# Side-chain replacements in a nanobody against a Streptomyces sioyaensis transcriptional regulator

The target was a transcriptional regulator from Streptomyces sioyaensis, possibly a single domain of it.

Target sequence: MTAYRVTARHAAKWWALEVPDLPGVFSQAKRLDKAEEAAREAIAVMLDVETEDVEVEIEPVLPSSRMHVG

Starting nanobody, numbered sequentially along the chain: EVQLVESGGGLVQPGGSLRLSCAASGVTFDPITMGWFRQAPGKGREFVATHVNIIGDGRTNYADSVKGRFTISRDNAGNSVYLQMNSLRAEDTAVYYCLFHIFDPDGDRPNYYYWGQGTQVTVSS

All structures and binding outcomes here were computed, and none has been measured.

## Phe103→Leu/Gly107→Gln

The Phe103→Leu/Gly107→Gln change seemed to hurt predicted binding, so the starting design remained the running best. In the binder's CDR3, Phe103 had rested against the target's Trp14, Gln28 and Ala29, while the smaller leucine reached only the first two. Gln107 kept glycine's backbone hydrogen bond to target Lys30 and added nothing. Losing the broad aromatic face was a plausible cause, though the two replacements were not separated.

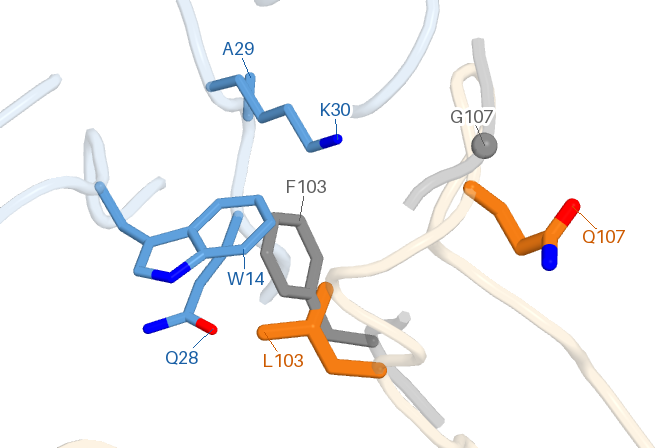
Phe103→Leu/Gly107→Gln beside target Trp14, Gln28, Ala29 and Lys30, with old side chains gray, new ones orange and target residues blue. The close-ups each come from a single predicted structure, whose polar contacts are dashed; a bond that most other predictions lack is treated as absent in the text.

## Pro105→Ile/Asp106→Glu

With Pro105→Ile/Asp106→Glu present, the binder's hold was predicted to loosen sharply. Ile105 preserved proline's contact with target Trp14 and its backbone hydrogen bond to Lys30, and also leaned on Lys30. Position 106 only grazed that lysine with either acid. These CDR3 contacts did not explain the drop. Proline may have been stiffening the loop, and elsewhere binder Ile32 and Arg59 lost contact with target Ser27 and Phe26, respectively.

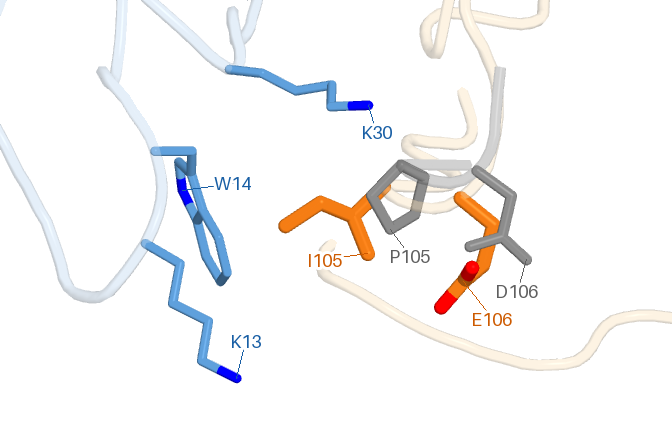
Pro105→Ile/Asp106→Glu near target Lys13, Trp14 and Lys30.

## Asn111→Glu/Tyr113→His

Asn111→Glu/Tyr113→His appeared to impair modelled binding severely, leaving no reliable placement for the nanobody. In CDR3, Asn111 had hydrogen-bonded to Ser27 and the Gln28 backbone on a target strand, and Tyr113 had covered Val45 on a target helix. Glutamate is longer than asparagine and lacks its hydrogen-bond donor, while histidine offers less nonpolar surface than tyrosine. Either could have been responsible.

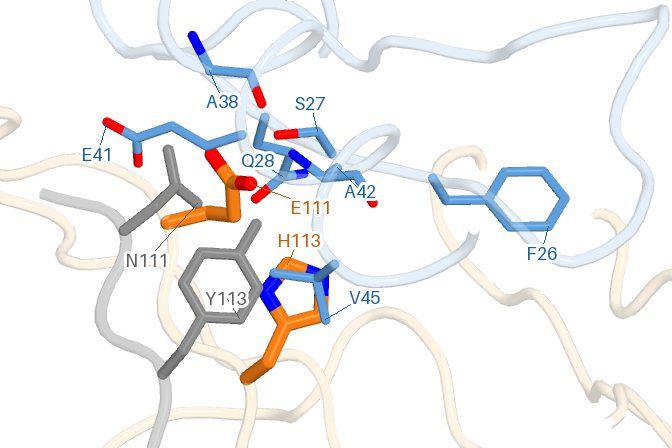
Asn111→Glu/Tyr113→His with target Ser27, Gln28, Glu41 and Val45.

## Pro110→Ile/Asn111→Val

Judged against the running best, Pro110→Ile/Asn111→Val conferred greatly diminished predicted binding. The binder's Pro110 had lain against target Lys30, but the mutant could not be docked with confidence. A valine side chain cannot make Asn111's hydrogen bonds, so the pair probably cost polar anchoring, and perhaps some CDR3 rigidity too.

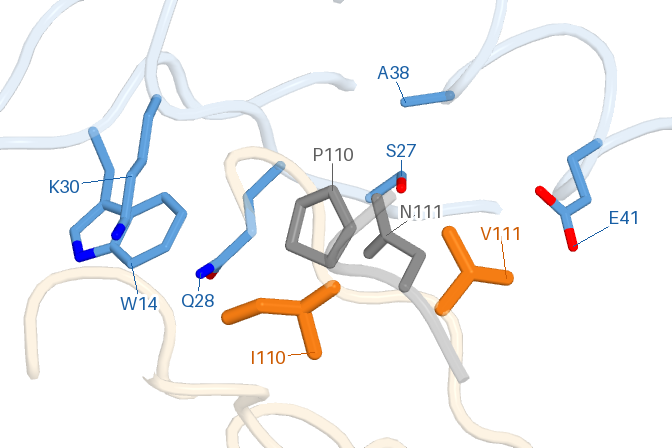
Pro110→Ile/Asn111→Val with target Ser27, Gln28 and Lys30.

## Asp108→Gly/Arg109→Phe

If tested, Asp108→Gly/Arg109→Phe would be expected to come out behind the running best. CDR3 position 108 had no consistent target contact before or after. Arg109, however, had formed salt bridges with Glu37 and Glu41 on the target's helical face, whereas phenylalanine merely rested against Glu37. A neutral ring was presumably a poor partner for that acidic patch, although the glycine could also have loosened the loop.

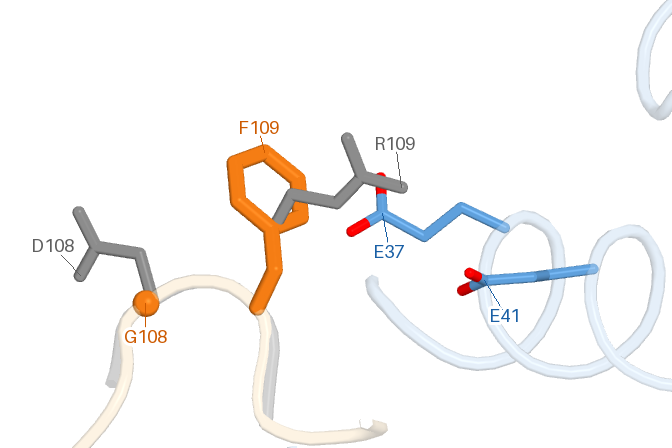
Asp108→Gly/Arg109→Phe beside target Glu37 and Glu41.

## Ile32→Leu/Ile55→Pro

The likely effect of Ile32→Leu/Ile55→Pro was stronger predicted binding, and this mutant became the running best. In CDR1, Ile32 had contacted target Ser27 and Gln28. Leucine, which branches farther from the backbone, kept both and reached Phe26 as well.

In CDR2, Ile55 had only brushed target Ala16, and proline made no lasting contact. Binder Ile54 also lost Ala16, and Arg59 slipped off Phe26. Leucine's new hydrophobic contact was the most visible gain, but proline might have helped by shaping its loop.

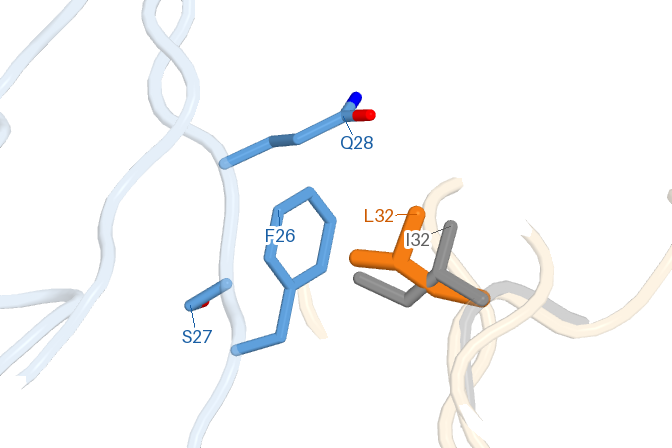
Ile32→Leu against target Phe26, Ser27 and Gln28.

## Val52→Leu/Ile54→Leu

The Val52→Leu/Ile54→Leu change seemed to help predicted binding, and it was carried forward along with Leu32 and Pro55. Both positions lie in CDR2. Leu52 maintained valine's contact with target Phe26. Ile54 had no steady partner in the running best, but Leu54 reached the same ring. With Leu32, this put three leucines around one aromatic side chain, probably shielding it better from water. The credit belonged to the pair.

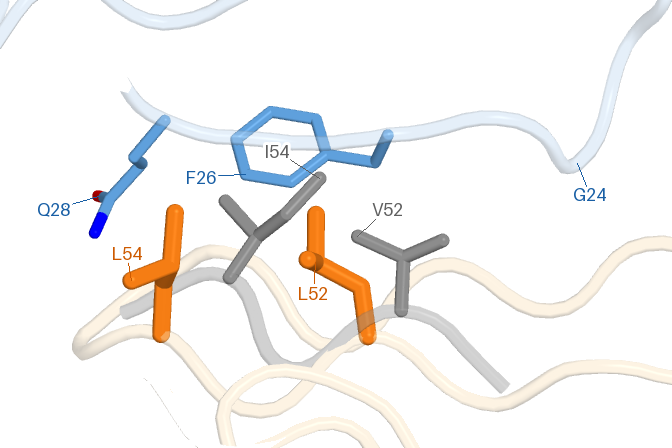
Val52→Leu/Ile54→Leu near target Gly24, Phe26 and Gln28.

## Leu32→Lys/Tyr113→Asn

Once Leu32→Lys/Tyr113→Asn was in place, the predicted hold weakened drastically, and no trustworthy binding arrangement emerged. The binder's Leu32 had spanned target Phe26, Ser27 and Gln28, while Tyr113 by this stage lay across both Glu41 and Val45. Introducing a charge at one site and a small amide at the other probably undermined nonpolar packing on the strand and helix together.

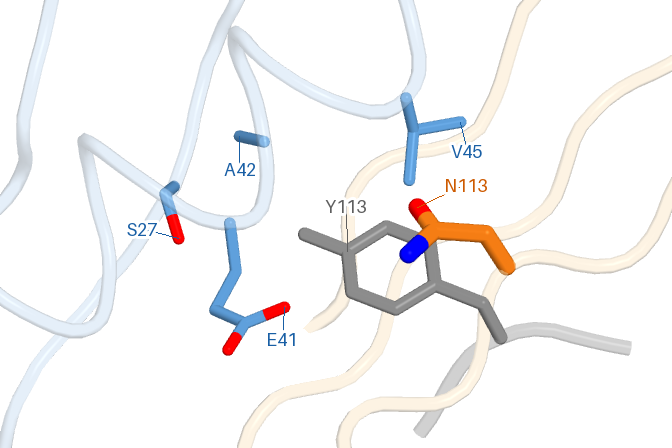
Tyr113→Asn with target Ser27, Glu41, Ala42 and Val45.

## Leu52→Val/Phe103→Glu

Leu52→Val/Phe103→Glu appeared to do major damage to predicted binding. Val52 still met target Phe26, but Glu103 kept only Trp14, giving up Gln28 and Ala29. Binder Leu32 also lost Phe26, and framework Phe37 lost target Val45. Since valine had served at 52 in earlier designs, the likelier culprit was the carboxylate, which is costly to remove from water and put in an aromatic ring's place.

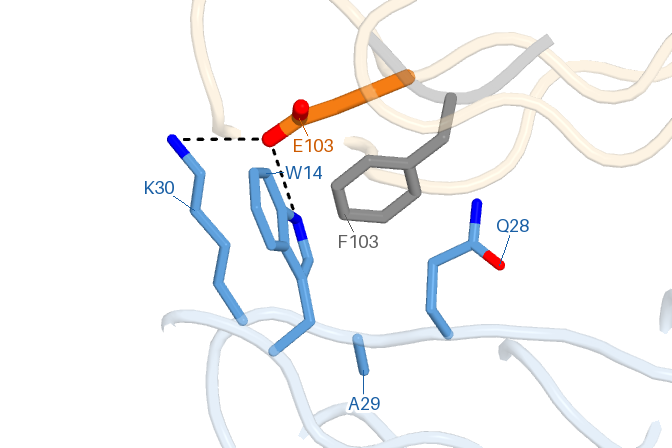
Phe103→Glu beside target Trp14, Gln28, Ala29 and Lys30.

## Leu54→Tyr/Pro105→Ile

Compared with the running best, Leu54→Tyr/Pro105→Ile gave weaker predicted binding. Tyr54 stayed on target Phe26. Ile105 again retained the Trp14 contact and the backbone bond to Lys30, while adding side-chain contact with that lysine. No contact was lost, so the reason was unclear. The drop was milder than when Ile105 came with Glu106, suggesting that isoleucine alone did not account for that earlier result, though the backgrounds differed.

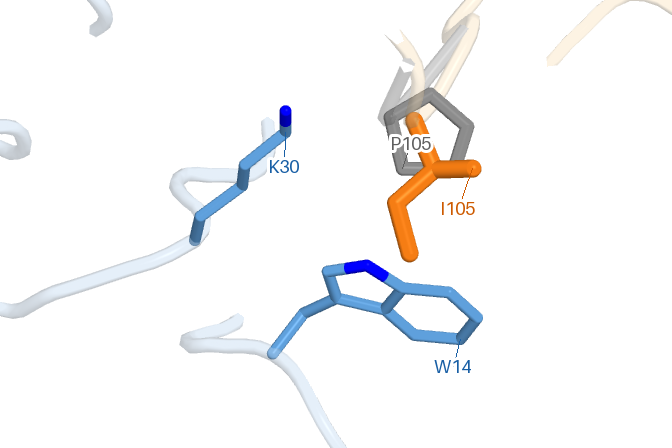
Pro105→Ile next to target Trp14 and Lys30.

## Leu32→Phe/Phe103→Lys

In a test, Leu32→Phe/Phe103→Lys would be expected to fall far behind the running best. Phe32 reached the same three target residues as leucine, but Lys103 held only Gln28, losing Trp14 and Ala29. The nanobody shifted, with framework Phe47 gaining target Pro23 and Gly24 and framework Arg45 losing contacts with Asp48. A flexible, charged chain near target Lys30 was probably a poor substitute for the ring, though extra bulk at 32 may have contributed.

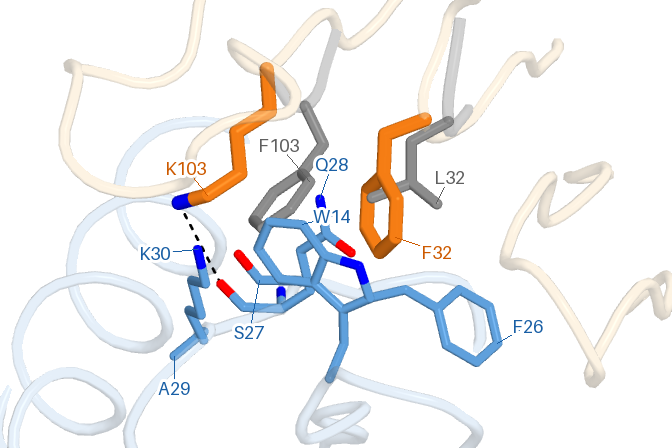
Leu32→Phe/Phe103→Lys with target Trp14 and the stretch from Phe26 to Lys30.

## Thr33→Asp/Pro105→Gly

The computed effect of Thr33→Asp/Pro105→Gly was much weaker binding. In CDR1, Thr33 had only skimmed target Phe26, and aspartate made similarly faint contact with Gly24 and Phe26. Gly105 kept the backbone hydrogen bond to target Lys30 but had no side chain to lay on Trp14. A floppier CDR3, the lost contact and a new charge near Phe26 were all possible costs.

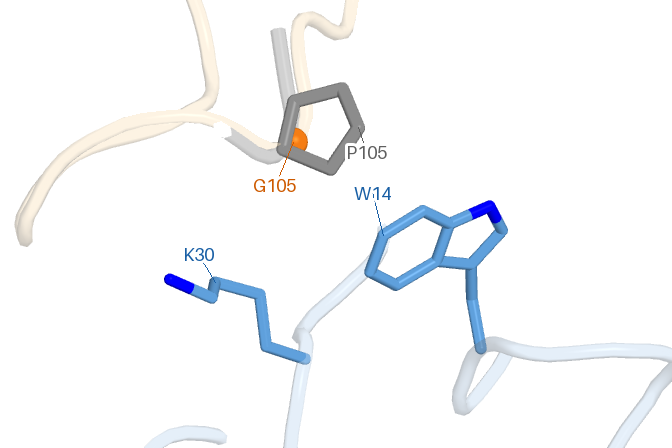
Pro105→Gly next to target Trp14 and Lys30.

## Thr33→His/Phe103→Lys

The Thr33→His/Phe103→Lys change seemed to hurt badly, with no dependable complex predicted. Histidine added bulk where the binder's threonine had been just within reach of target Phe26, and lysine removed the ring that bridged Trp14, Gln28 and Ala29. A second large loss with Lys103, alongside a different partner, strengthened the suspicion against it.

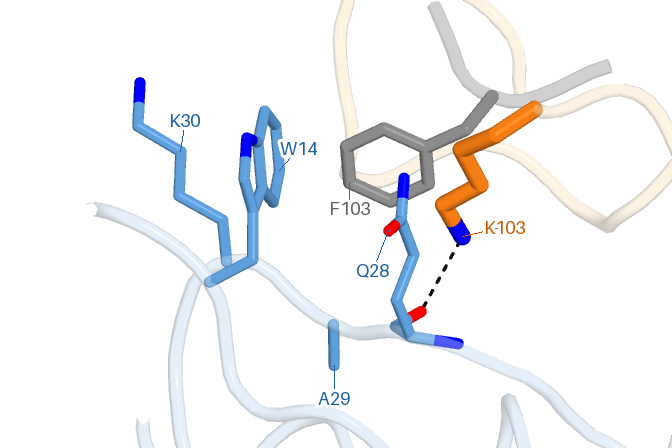
Phe103→Lys with target Trp14, Gln28, Ala29 and Lys30.

## Thr50→Ser/Tyr113→Gly

With Thr50→Ser/Tyr113→Gly present, the modelled grip became far looser. CDR2 position 50 stayed marginal, trading a glancing contact with target Gly24 for one with Phe26. Gly113 lost tyrosine's contacts with Glu41 and Val45 entirely. The nanobody moved, its Leu32 leaving target Phe26 and its Phe37 leaving Val45. This suggested that the tyrosine helped seat the binder against the helix.

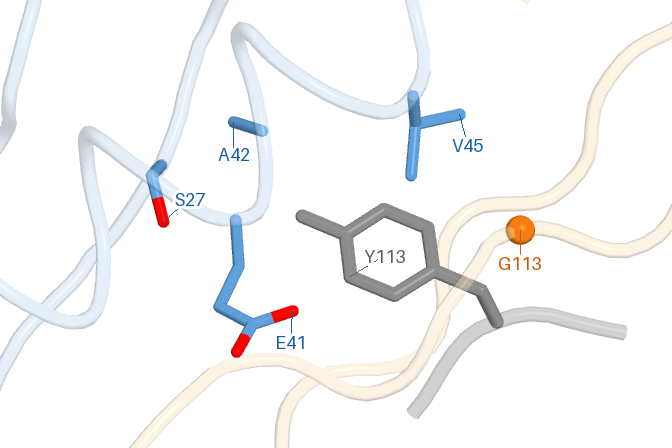
Tyr113→Gly with target Ser27, Glu41, Ala42 and Val45.

## Arg59→Thr/Phe103→Tyr

Arg59→Thr/Phe103→Tyr appeared to weaken predicted binding greatly. In CDR2, threonine could not replace Arg59's salt bridge to target Glu18. Tyr103 kept Gln28 and Ala29 and gained a hydrogen bond to the Lys30 backbone, but lost Trp14. Meanwhile, binder Pro105 lost both Trp14 and its own bond to Lys30. The added hydroxyl may have displaced the loop, although its cost could not be separated from that of the missing salt bridge.

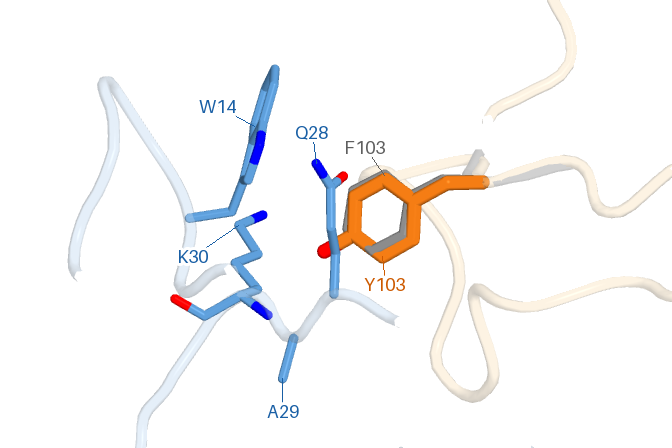
Phe103→Tyr beside target Trp14, Gln28, Ala29 and Lys30.

## Leu52→Ser/Asn111→Thr

Set against the running best, Leu52→Ser/Asn111→Thr conferred far poorer predicted binding, and the nanobody found no convincing position. Serine removed most of the nonpolar surface that Leu52 had offered target Phe26. Threonine can form hydrogen bonds, but its single hydroxyl probably could not reproduce the Asn111 amide's links to both Ser27 and the Gln28 backbone.

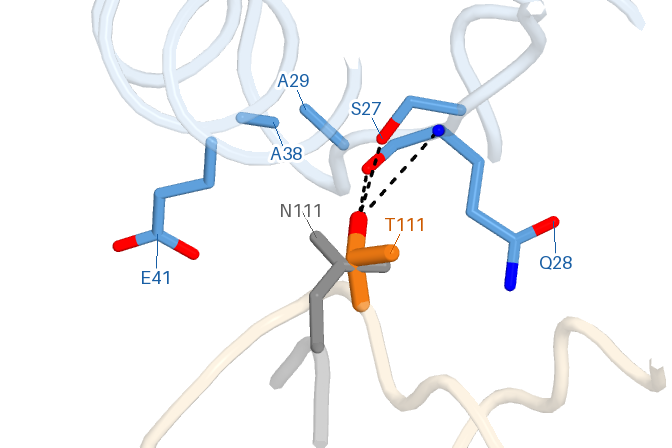
Asn111→Thr with target Ser27, Gln28, Ala29 and Glu41.

## Leu52→Phe/Phe103→Trp

If tested, Leu52→Phe/Phe103→Trp would be predicted to trail the running best by a wide margin. Phe52 kept target Phe26 and added Ala16, while Trp103 kept Trp14 and Gln28 but missed Ala29. The binder changed position, and both Leu32 and Leu54 came off Phe26. One or both larger rings probably crowded the interface, and the new contacts did not compensate.

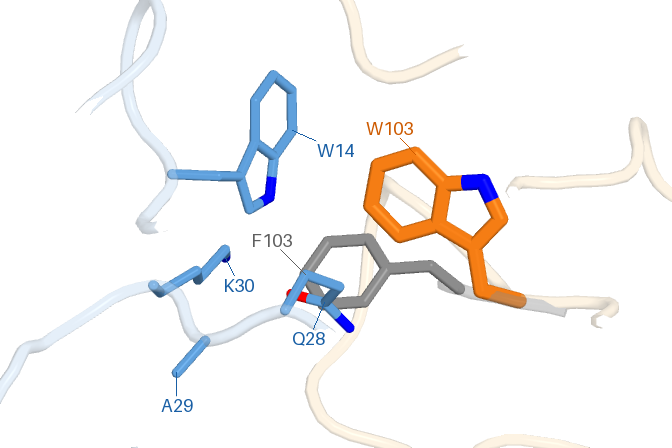
Phe103→Trp beside target Trp14, Gln28, Ala29 and Lys30.

## Pro105→Asp/Asn111→Leu

The expected effect of Pro105→Asp/Asn111→Leu was a steep loss of binding, with no well-defined complex. Aspartate put a charge where the binder's proline had met target Trp14. Leucine resembles asparagine in shape, but its side chain cannot hydrogen-bond to Ser27 or Gln28. As with the other replacements at 111, losing the amide was a likely contributor.

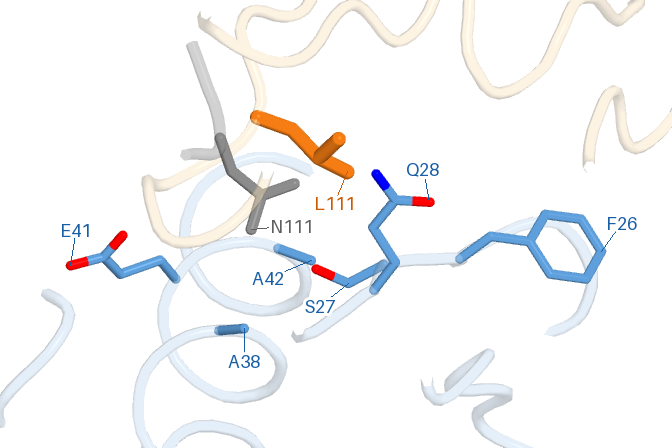
Asn111→Leu with target Phe26, Ser27, Gln28 and Glu41.

## Leu32→Thr/Pro105→Ile

The Leu32→Thr/Pro105→Ile change seemed to hurt predicted binding considerably. The shorter Thr32 lost target Phe26 and Ser27 and only grazed Gln28. Ile105 stayed on Trp14, but this time its backbone bond to Lys30 disappeared. Framework Phe37 and Phe47 also lost target Val45 and Met46, respectively. Giving up leucine's reach probably compounded any cost of removing the proline.

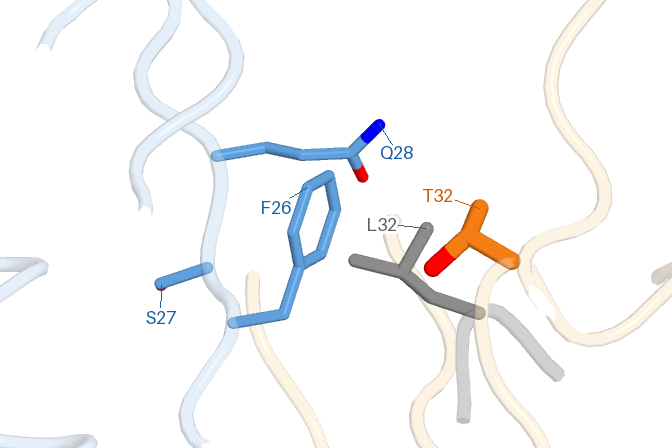
Leu32→Thr against target Phe26, Ser27 and Gln28.

## The final design

The best design overall carried Ile32→Leu/Val52→Leu/Ile54→Leu/Ile55→Pro. It was predicted to bind better than the starting nanobody, and its interface was modelled with confidence.

Final sequence: EVQLVESGGGLVQPGGSLRLSCAASGVTFDPLTMGWFRQAPGKGREFVATHLNLPGDGRTNYADSVKGRFTISRDNAGNSVYLQMNSLRAEDTAVYYCLFHIFDPDGDRPNYYYWGQGTQVTVSS

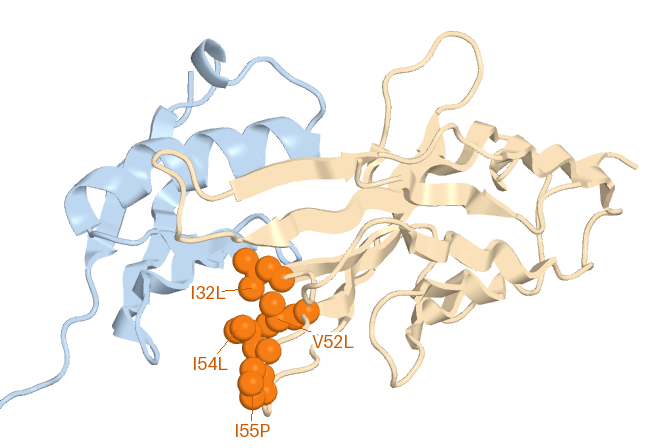
The whole final complex, with the target pale blue, the binder pale orange and the side chains that differ from the start as orange spheres.

## What this target wants from a binder

The predictions favored medium-sized aliphatic side chains around the target's Phe26, supplied by binder Leu32, Leu52 and Leu54, with Pro55 alongside. Mutants with polar or aromatic residues at those leucine positions all fared worse. Every replacement came in a pair, so preferences at single positions remain inferences.

In CDR3, the models favored the original residues: Phe103 across target Trp14, Gln28 and Ala29, Pro105 against Trp14, and the Asn111 amide bonded to Ser27 and the Gln28 backbone. Target Lys30 took backbone hydrogen bonds from positions 105 and 107 and lay against Pro110. The target's helical face suited large nonpolar surfaces, with binder Tyr113, Phe37 and Trp115 on Val45, and Phe37 and Phe47 on Met46. Its acids were matched by binder arginines, with Arg59 at Glu18, Arg109 at Glu37 and Arg45 at Asp48, though the last was never varied.

The predictions argued against charging or resizing position 103, shrinking Tyr113, giving up the Asn111 amide, replacing the CDR3 prolines, or removing Arg59 or Arg109. They favored modest reshaping of the hydrophobic contacts in CDR1 and CDR2, with CDR3 left intact.